The target was a SPOR domain-containing protein from Archangiaceae.

Target sequence: MSNRAALLLCVLLSFGCNAPGPGNEQEQSALTRQFIRVTKEVPAFGGVTREDGAWVVSLLDPEQRESAEARLRDIFEEDAAHISVRVRAPRGSASEQMKEAARDVLGVPGVGTLDFDETTGYLRVGLVEVETLESAQARLDTLGIPRDQVLFQAEAPIVAR

Starting minibinder, 72 residues: RPFPPYRYLGDEEDYEHVTEIGGILMLFYEDEDGNRYVRLLVRREYYDRAERAAREMEEEYGIFAHIELQAR

Co-folded model of the target and the binder:
């Protein structure tokens, strides 16, 4: 079957297909699962960083700050008091040289994906374990990637069908 | 490249269909306005194949495509 016929079949089946297979949630920390909820539930979520031993959640729309803070309180309960919220503006896009250098972050254990988000200008790094954020950041530092160009996010592993 | 109002990075339940063809993990979804999207997750060695697939999705099927690099 040619790639075109396979793609056509995929398109035709995409809106009536089977439920996905089970994920392996036991391999992710409770904290990682909380940050997956952040990615799904916090309005205008842009990413998470770790600064001076504290979690910082970045938003890409200042008008959503109150709703985002409310969702963070629901997700983290008492611990939400230790999460800072920051609003970030879109950036100029990373250079091709920077994008090429950033690809080496994919070699850091716990990093699952890298996305060059042209709509916001950020390099987005997906983590299957949020506890590895500082290791991924350290690697990006050695690659010359500015910290303020990078946003992290928690993600579940996605398995093929 | 539009995404839904909040970013989906999570469970397969967030997608209408998930499949893999030729080393490209394809995650299909639709927004509330009926616009159709696909995330194409690939390892670096399959990136050129994903670019061709993305163009075909957009040009032949009207599906907005976005390519992301996978670690594994």
């Amino acid at each position: 079957m040619s790639n075109r016929a396979a793609l056509l079949l995929c398109v035709l089946l995409s809106f009536g297909c089977n439920a996905p297979g089970p994920g392996n949630e036991q391999e992710q920390s409770a904290l990682t699962r909380q940050f997956i909820r952040v990615t799904k539930e916090v309005p205008a979520f842009g990413g998470v960083t770790r600064e001076d031993g504290a979690w910082v959640v970045s938003l890409l729309d200042p008008e959503q700050r109150e709703s985002a803070e409310a969702r963070l309180r629901d997700i983290f309960e008492e611990d939400a008091a230790h999460i800072s919220v920051r609003v970030r503006a879109p950036r100029g896009s990373a250079s091709e040289q920077m994008k090429e250098a950033a690809r080496d972050v994919l070699g850091v254990p716990g990093v699952g994906t890298l996305d060059f988000d042209e709509t916001t200008g950020y390099l987005r790094v997906g983590l299957v374990e949020v506890e590895t954020l500082e290791s991924a950041q350290a690697r990006l530092d050695t690659l010359g990637i500015p910290r303020d160009q990078v946003l992290f996010q928690a993600e579940a592993p996605i398995v093929a069908r | 490249r539009p995404f839904p109002p909040y970013r989906y990075l999570g469970d397969e339940e967030d997608y209408e269909h998930v499949t893999e063809i030729g080393g490209i993990l394809m995650l299909f979804y639709e927004d509330e306005d009926g616009n159709r999207y696909v995330r194409l997750l690939v390892r670096r060695e399959y990136y050129d194949r994903a670019e061709r697939a993305a163009r075909e999705m957009e040009e032949e099927y009207g599906i907005f495509a976005h390519i992301e690099l996978q670690a594994r």

Every structure described here was computed, and every effect on binding was judged from the modelled interface rather than measured.

The first mutant, L9P with H17Y, left the binder's predicted hold on the target about as it was. Binder Leu9, in a loop, had made no consistent contact, and proline only grazed target Lys40. On the binder's first strand, His17 had rested against target Ser14, whereas tyrosine lay against target Val11. The pose shifted, taking binder Thr19 and Ile21 off target Cys10, with no evident net cost. The starting design remained the incumbent, the best so far and the parent of the next mutant.

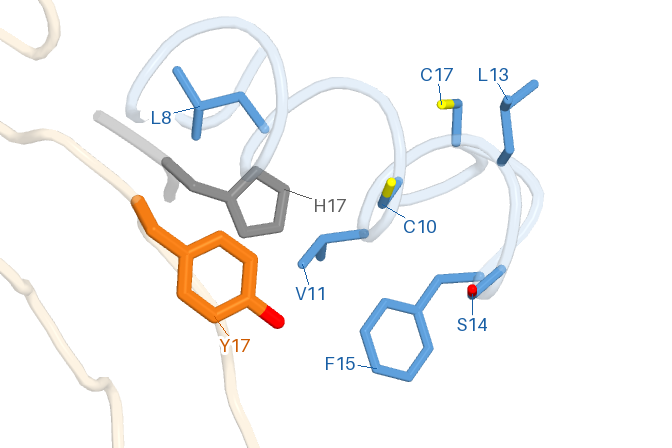
H17Y near target Val11, Ser14 and Phe15, with the old side chain in gray, the new one in orange and target residues in blue. The close-ups each come from a single predicted structure, whose polar contacts are dashed; some don't hold up in repeat predictions, and the text doesn't count them.

After E20Q, M26A and L69D, predicted binding was greatly reduced. On the binder's fourth strand, Leu69 had packed against target Arg103, Leu106 and Phe116 while its backbone paired with target Leu114. Binder Met26 had leaned on target Leu7, and binder Glu20 had hardly reached the target. A short, charged aspartate may have been a poor substitute for the leucine, but the mutant could not be placed reliably, and no single substitution could be blamed.

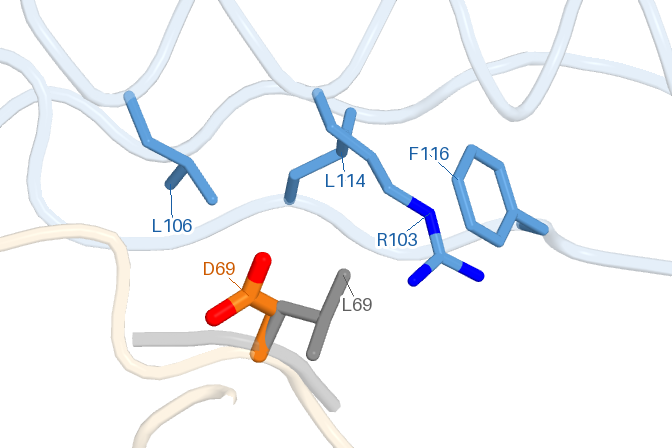
L69D among target Arg103, Leu106, Leu114 and Phe116, with the mutant laid onto the earlier design's pose.

With R39K and I67A in the mutant, the incumbent was predicted to be by far the better binder. Binder Arg39, on the third strand, had only brushed target Ile158, as had binder Ile67, on the fourth, with target Asp115. Such light contacts did not explain why the mutant lacked a dependable pose. These side chains may have supported the binder's own fold.

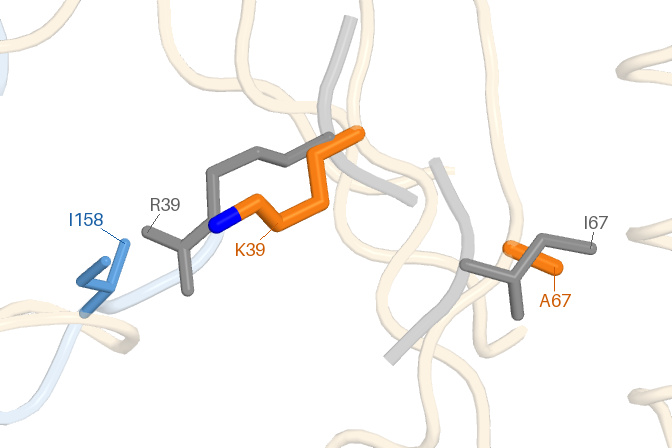
R39K and I67A, shown with target Ile158.

The binder was next modified through R1H and E60A, and its computed affinity held roughly steady. Neither residue at binder position 1 kept a contact with the target. Glu60, in the binder's helix, had formed a salt bridge with target Arg4, which alanine could not make, and the shifted pose also lost the bridge from binder Asp11 to target Lys40. Neither pairing seemed indispensable here, but the incumbent stayed.

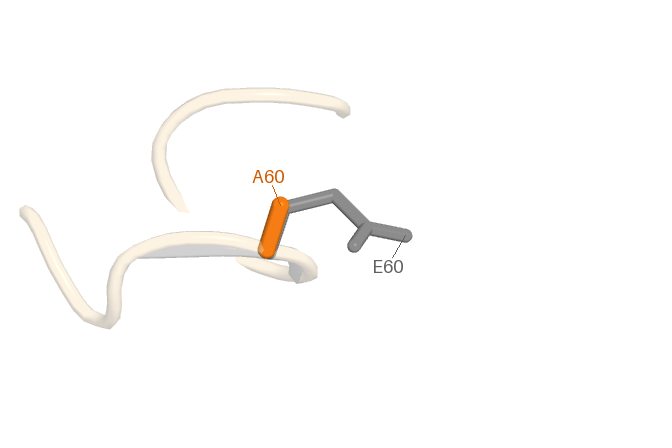
E60A, with the old binder laid onto the new pose and no target residue near enough to draw.

R1Y, placed alone in the incumbent, left predicted binding about where it was. Tyrosine at the binder's N terminus found no lasting partner, just as arginine had found none. The pose moved so that binder Tyr15 met target Ile158, while binder His17, Thr19 and Ile21 gave up contacts with the target's N-terminal stretch. The substitution was not kept.

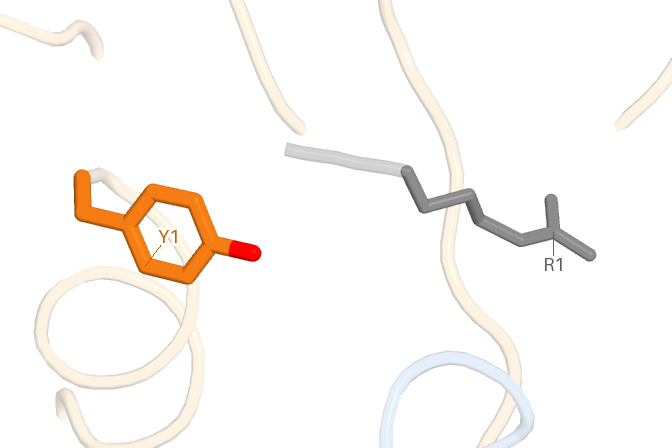
R1Y, with the old binder superposed on the new pose and no target residue within drawing range.

L9Y with L69V loosened the modelled hold on the target relative to the incumbent. Valine kept binder position 69 hydrophobic, but it is shorter than leucine and branches closer to the backbone, so it may have reached target Arg103, Leu106 and Phe116 less well. That remained a guess, since the mutant's pose was uncertain and the larger ring at binder position 9, previously without a stable contact, could also have contributed.

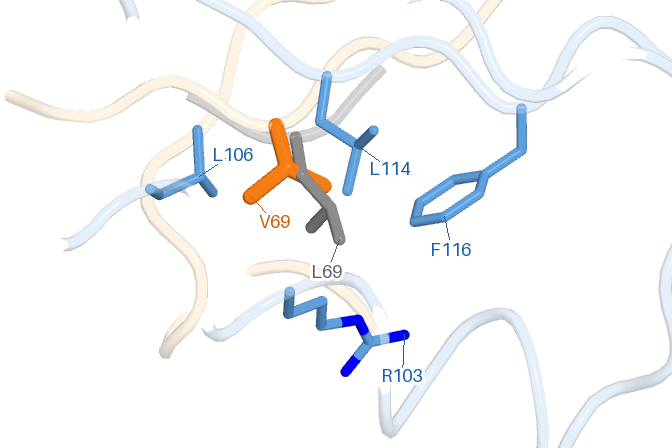
L69V with target Arg103, Leu106, Leu114 and Phe116.

Computed binding after E12I, T19V and Q70V was essentially unchanged. Binder Glu12, in a loop, had formed a salt bridge with target Arg161, hydrogen bonded to the backbone of target Val159 and lain against target Ile158; isoleucine kept only the packing. Binder Val19 lost threonine's contact with target Cys10, and binder Val70, like the glutamine before it, merely skimmed the surface. The polar contacts of Glu12 appeared dispensable in this combination, and the incumbent stood.

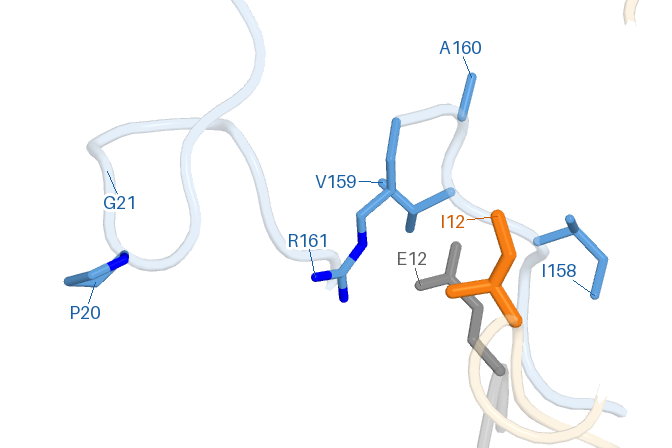
E12I beside target Ile158, Val159, Ala160 and Arg161.

When A71M went in, the incumbent remained much the better binder in the prediction. Binder Ala71, just past the fourth strand, had sat against target Leu106 and Gly112, with a main-chain hydrogen bond to the glycine. With methionine, no trustworthy pose emerged. Because this substitution came alone, the loss was its own, and I would infer that the close approach of the backbones left too little room for a long side chain.

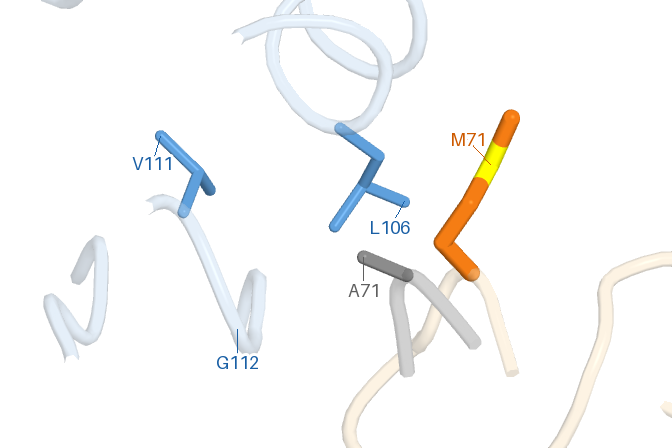
A71M with target Leu106, Val111 and Gly112.

F28T and R44W were introduced together, and predicted affinity stayed about level. On the binder's second strand, Phe28 had covered target Cys10 and Ser14; threonine hydrogen bonded to that serine and touched target Phe15. Binder Arg44, in a loop, had lain against the like-charged target Arg103, and tryptophan kept the packing without the charge while also reaching target Phe116. The shifted pose added contacts at target Thr39 and Lys40 but lost the salt bridge to target Arg4. These exchanges may have cancelled out, and neither substitution was retained.

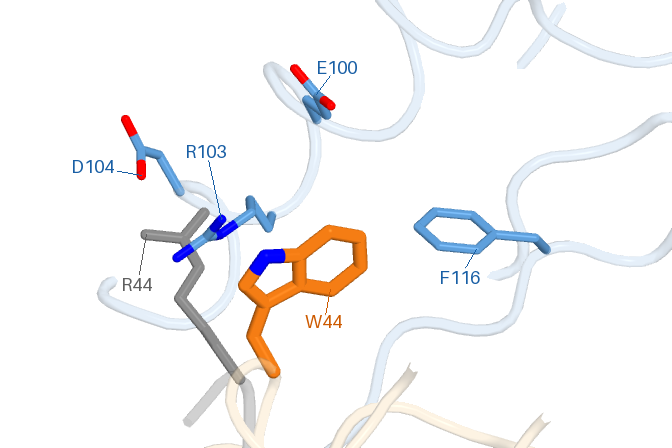
R44W near target Glu100, Arg103, Asp104 and Phe116.

D11A, V18L and F28N, placed in the incumbent, shifted predicted binding sharply for the worse. Alanine removed the carboxylate through which binder Asp11 had paired with target Lys40, and asparagine replaced the ring that had covered target Cys10 and Ser14. Binder Val18 had only grazed the target's C-terminal tail. No reliable pose was obtained, and since earlier mutants had tolerated losing either that salt bridge or that ring, the cause remained unclear.

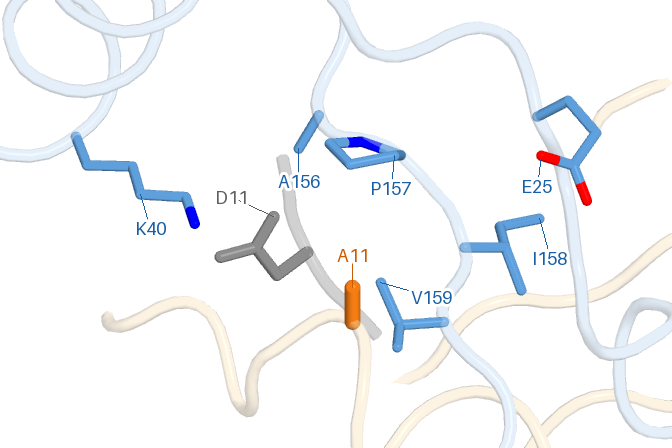
D11A with target Lys40 and the stretch from Ala156 to Val159.

G10W with Y29A left the expected hold on the target much as it was. Binder Gly10, in a loop, had scarcely met the target, whereas tryptophan spread across target Thr39, Lys40, Gln153 and Glu155. Binder position 29, on the second strand, brushed target Phe15 both before and after. Either the added packing was worth little or losing the tyrosine offset it, and the starting design was still the incumbent.

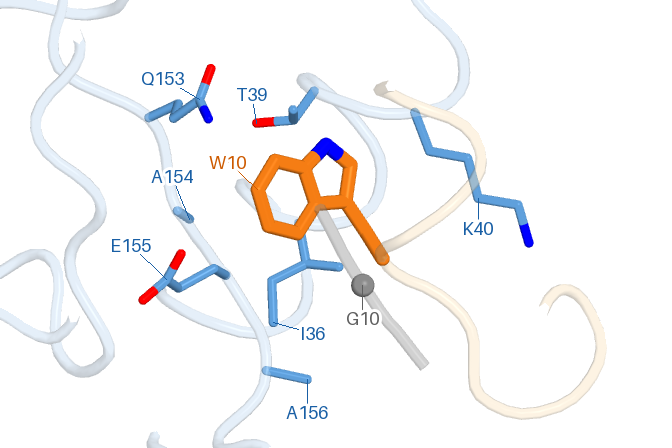
G10W among target Thr39, Lys40, Gln153 and Glu155.

After M57L and E68I, predicted binding was greatly improved. On the binder's fourth strand, Glu68 had held its negative charge close to target Asp115. Isoleucine removed that charge and packed against both Thr113 and Asp115 of the target's strand; its branched side chain also favors a strand conformation. Next door, binder Leu69 gained packing against target Leu114, while binder Tyr8 and Leu9 settled onto target Lys40 and Ile158, respectively. In the binder's helix, Leu57 lacked methionine's contacts with target Leu7 and Val11, and salt bridges from binder Asp14 and Glu60 disappeared too. Relief of charge repulsion seemed the likeliest explanation, although E68I was not tested alone. Both substitutions were carried forward in the new incumbent.

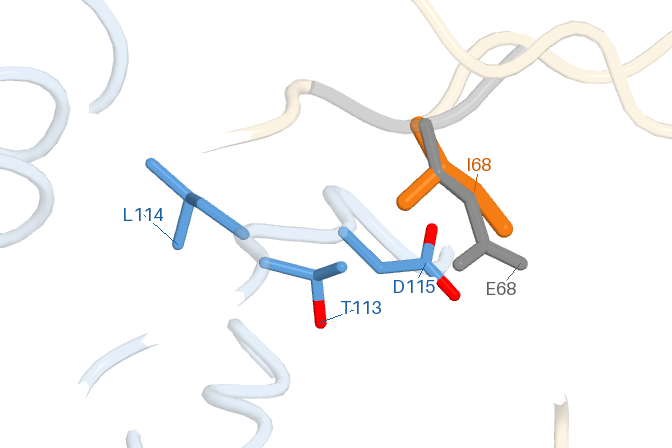
E68I opposite target Thr113, Leu114 and Asp115.

Against a mutant carrying Y47W and I68H, the new incumbent was computed to be the better binder. Histidine at binder position 68 still touched target Asp115 but, like the original glutamate, did not pack against target Thr113. In the binder's helix, Tyr47 had just reached target Arg103, and tryptophan instead lay against target Phe116. Binder Leu9 also picked up target Thr113. The result fitted a preference for a branched hydrophobic residue at position 68, though the tryptophan could have shared responsibility.

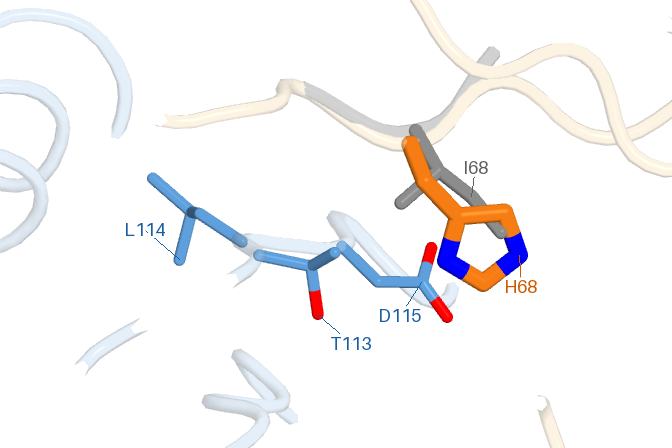
I68H opposite target Thr113, Leu114 and Asp115.

The binder was then altered through F3P, R7Q and L69E, and its predicted affinity rose. As the pose shifted, binder Glu69 gave up leucine's packing against target Leu114 and Phe116 but formed a salt bridge with target Arg103, keeping the contact with target Leu106 and the main-chain bond to Leu114. Glutamate is a methylene longer than the aspartate tried earlier, which may have let it pack and reach the arginine at once, although the backgrounds differed. In the binder's N-terminal loop, Pro3 rested on target Thr119, which phenylalanine had only grazed, and Gln7 removed a positive charge near target Arg124. Any of these could have helped, and all three passed into the incumbent.

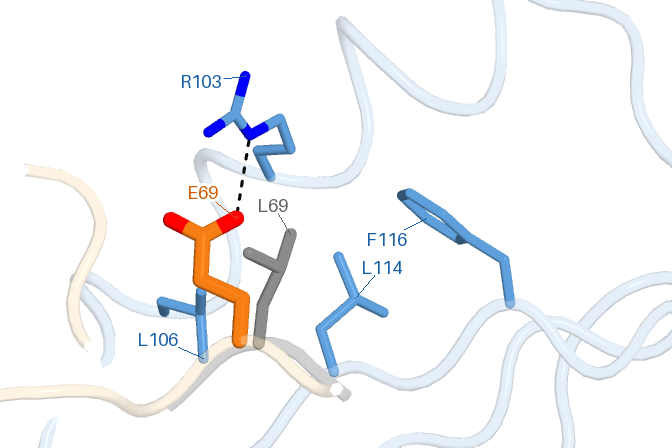
L69E with target Arg103, Leu106, Leu114 and Phe116.

Y8E, placed in that incumbent, shifted modelled binding unfavorably. Binder Tyr8 had reached from its loop to lie against Thr39 and Lys40 on a target helix. Glutamate touched the same residues but made no salt bridge with the lysine, despite the complementary charge. The broad aromatic ring probably covered this patch better. New contacts in the shifted pose, including a hydrogen bond from binder Tyr6 to target Gln153, did not compensate, and Tyr8 stayed.

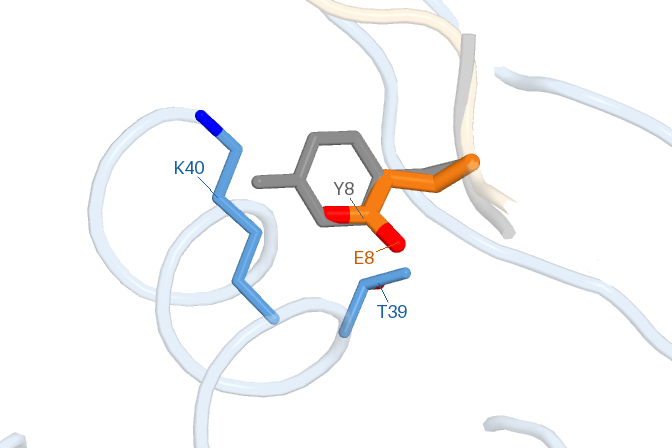
Y8E beside target Thr39 and Lys40, with the old binder laid onto the new pose.

R72S made the predicted hold on the target tighter than the incumbent's. Neither arginine nor serine at the binder's C terminus had a persistent target contact, so local interactions did not explain the gain. The pose shifted, however, giving a backbone hydrogen bond from binder Gln7 to target Arg124 and restoring the salt bridge from binder Asp14 to target Lys40. The benefit was presumably indirect, and this mutant became the incumbent.

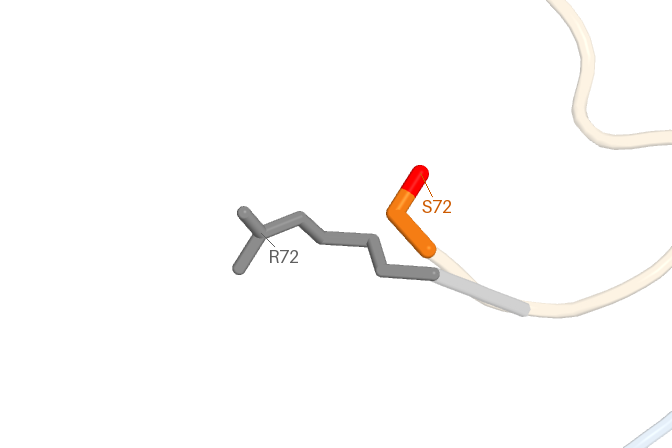
R72S, with the old binder laid onto the new pose and no target residue close enough to show.

Following F28L, E56Q and E69I, computed binding was much reduced. Isoleucine at binder position 69 packed against target Arg103, Leu106 and Phe116 and kept the main-chain bond, but forfeited the salt bridge. Binder Leu28 and Gln56, at positions that by then had no stable contacts, engaged the target's N-terminal stretch, the former against Val11, Ser14 and Phe15 and the latter at Arg4 and Leu8. Meanwhile binder Gln7 and Arg44 lost their hydrogen bonds to target Arg124 and Arg103, and binder Leu9 left target Ile158. The new contacts were apparently a poor exchange for those lost, though the substitutions could not be judged separately, and none was kept.

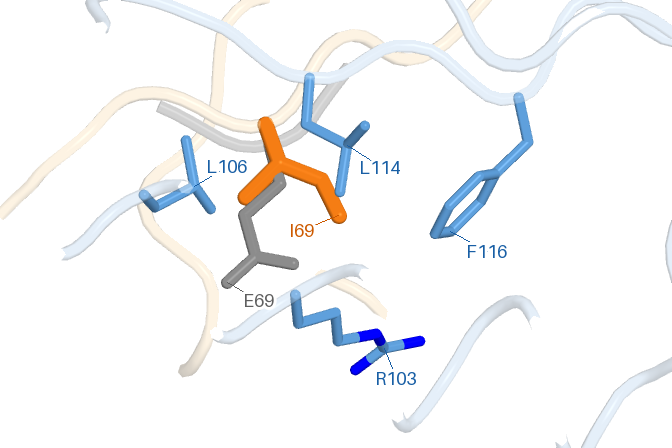
E69I with target Arg103, Leu106, Leu114 and Phe116.

The highest-ranked design of the series was therefore the one carrying F3P, R7Q, M57L, E68I, L69E and R72S. Its interface was modelled with confidence, and it was predicted to bind far better than the start.

Final sequence: RPPPPYQYLGDEEDYEHVTEIGGILMLFYEDEDGNRYVRLLVRREYYDRAERAARELEEEYGIFAHIIEQAS

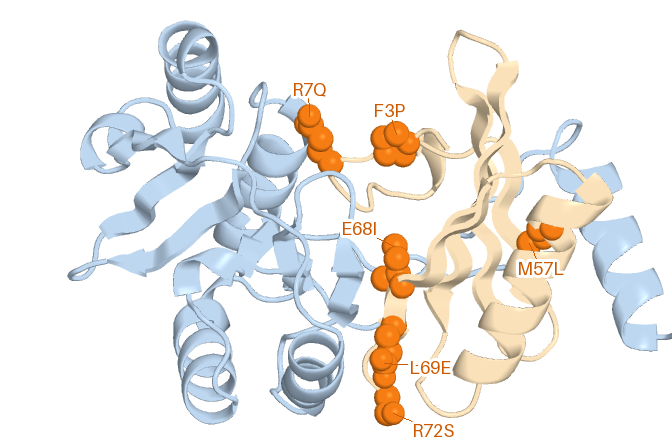
The whole final complex, with the target in pale blue, the binder in pale orange and side chains that differ from the start as orange spheres.

Taken together, the predictions favored a binder that ran its fourth strand along target Gly112 to Asp115, with main-chain hydrogen bonds from binder positions 69 and 71. Along that edge, the preferred design had a hydrogen-bonding histidine at 66 facing target Asp115, a branched hydrophobic residue at 68 over target Thr113 and Asp115, a glutamate at 69 reaching target Arg103, and a small alanine at 71 against target Leu106 and Gly112. The preferences at 68 and 69 rested on combined substitutions and were less certain than the cost of methionine at 71.

Away from that strand, the models favored tyrosine over glutamate at binder position 8 against target Thr39 and Lys40, with binder Asp11 and Asp14 supplying the lysine's salt bridges. Binder Leu9, Val18, Leu25 and Leu27 gave target Ile158 and Ala160 a hydrophobic surface, and binder Arg44 paired with target Asp104. The predictions argued against bulk at binder position 71, an acid at 8 or 68 and, more tentatively, histidine at 68 or aspartate, valine or isoleucine at 69. They gave little reason to pursue the target's N-terminal stretch, where contacts came and went without consistent benefit and the best design kept no steady hold.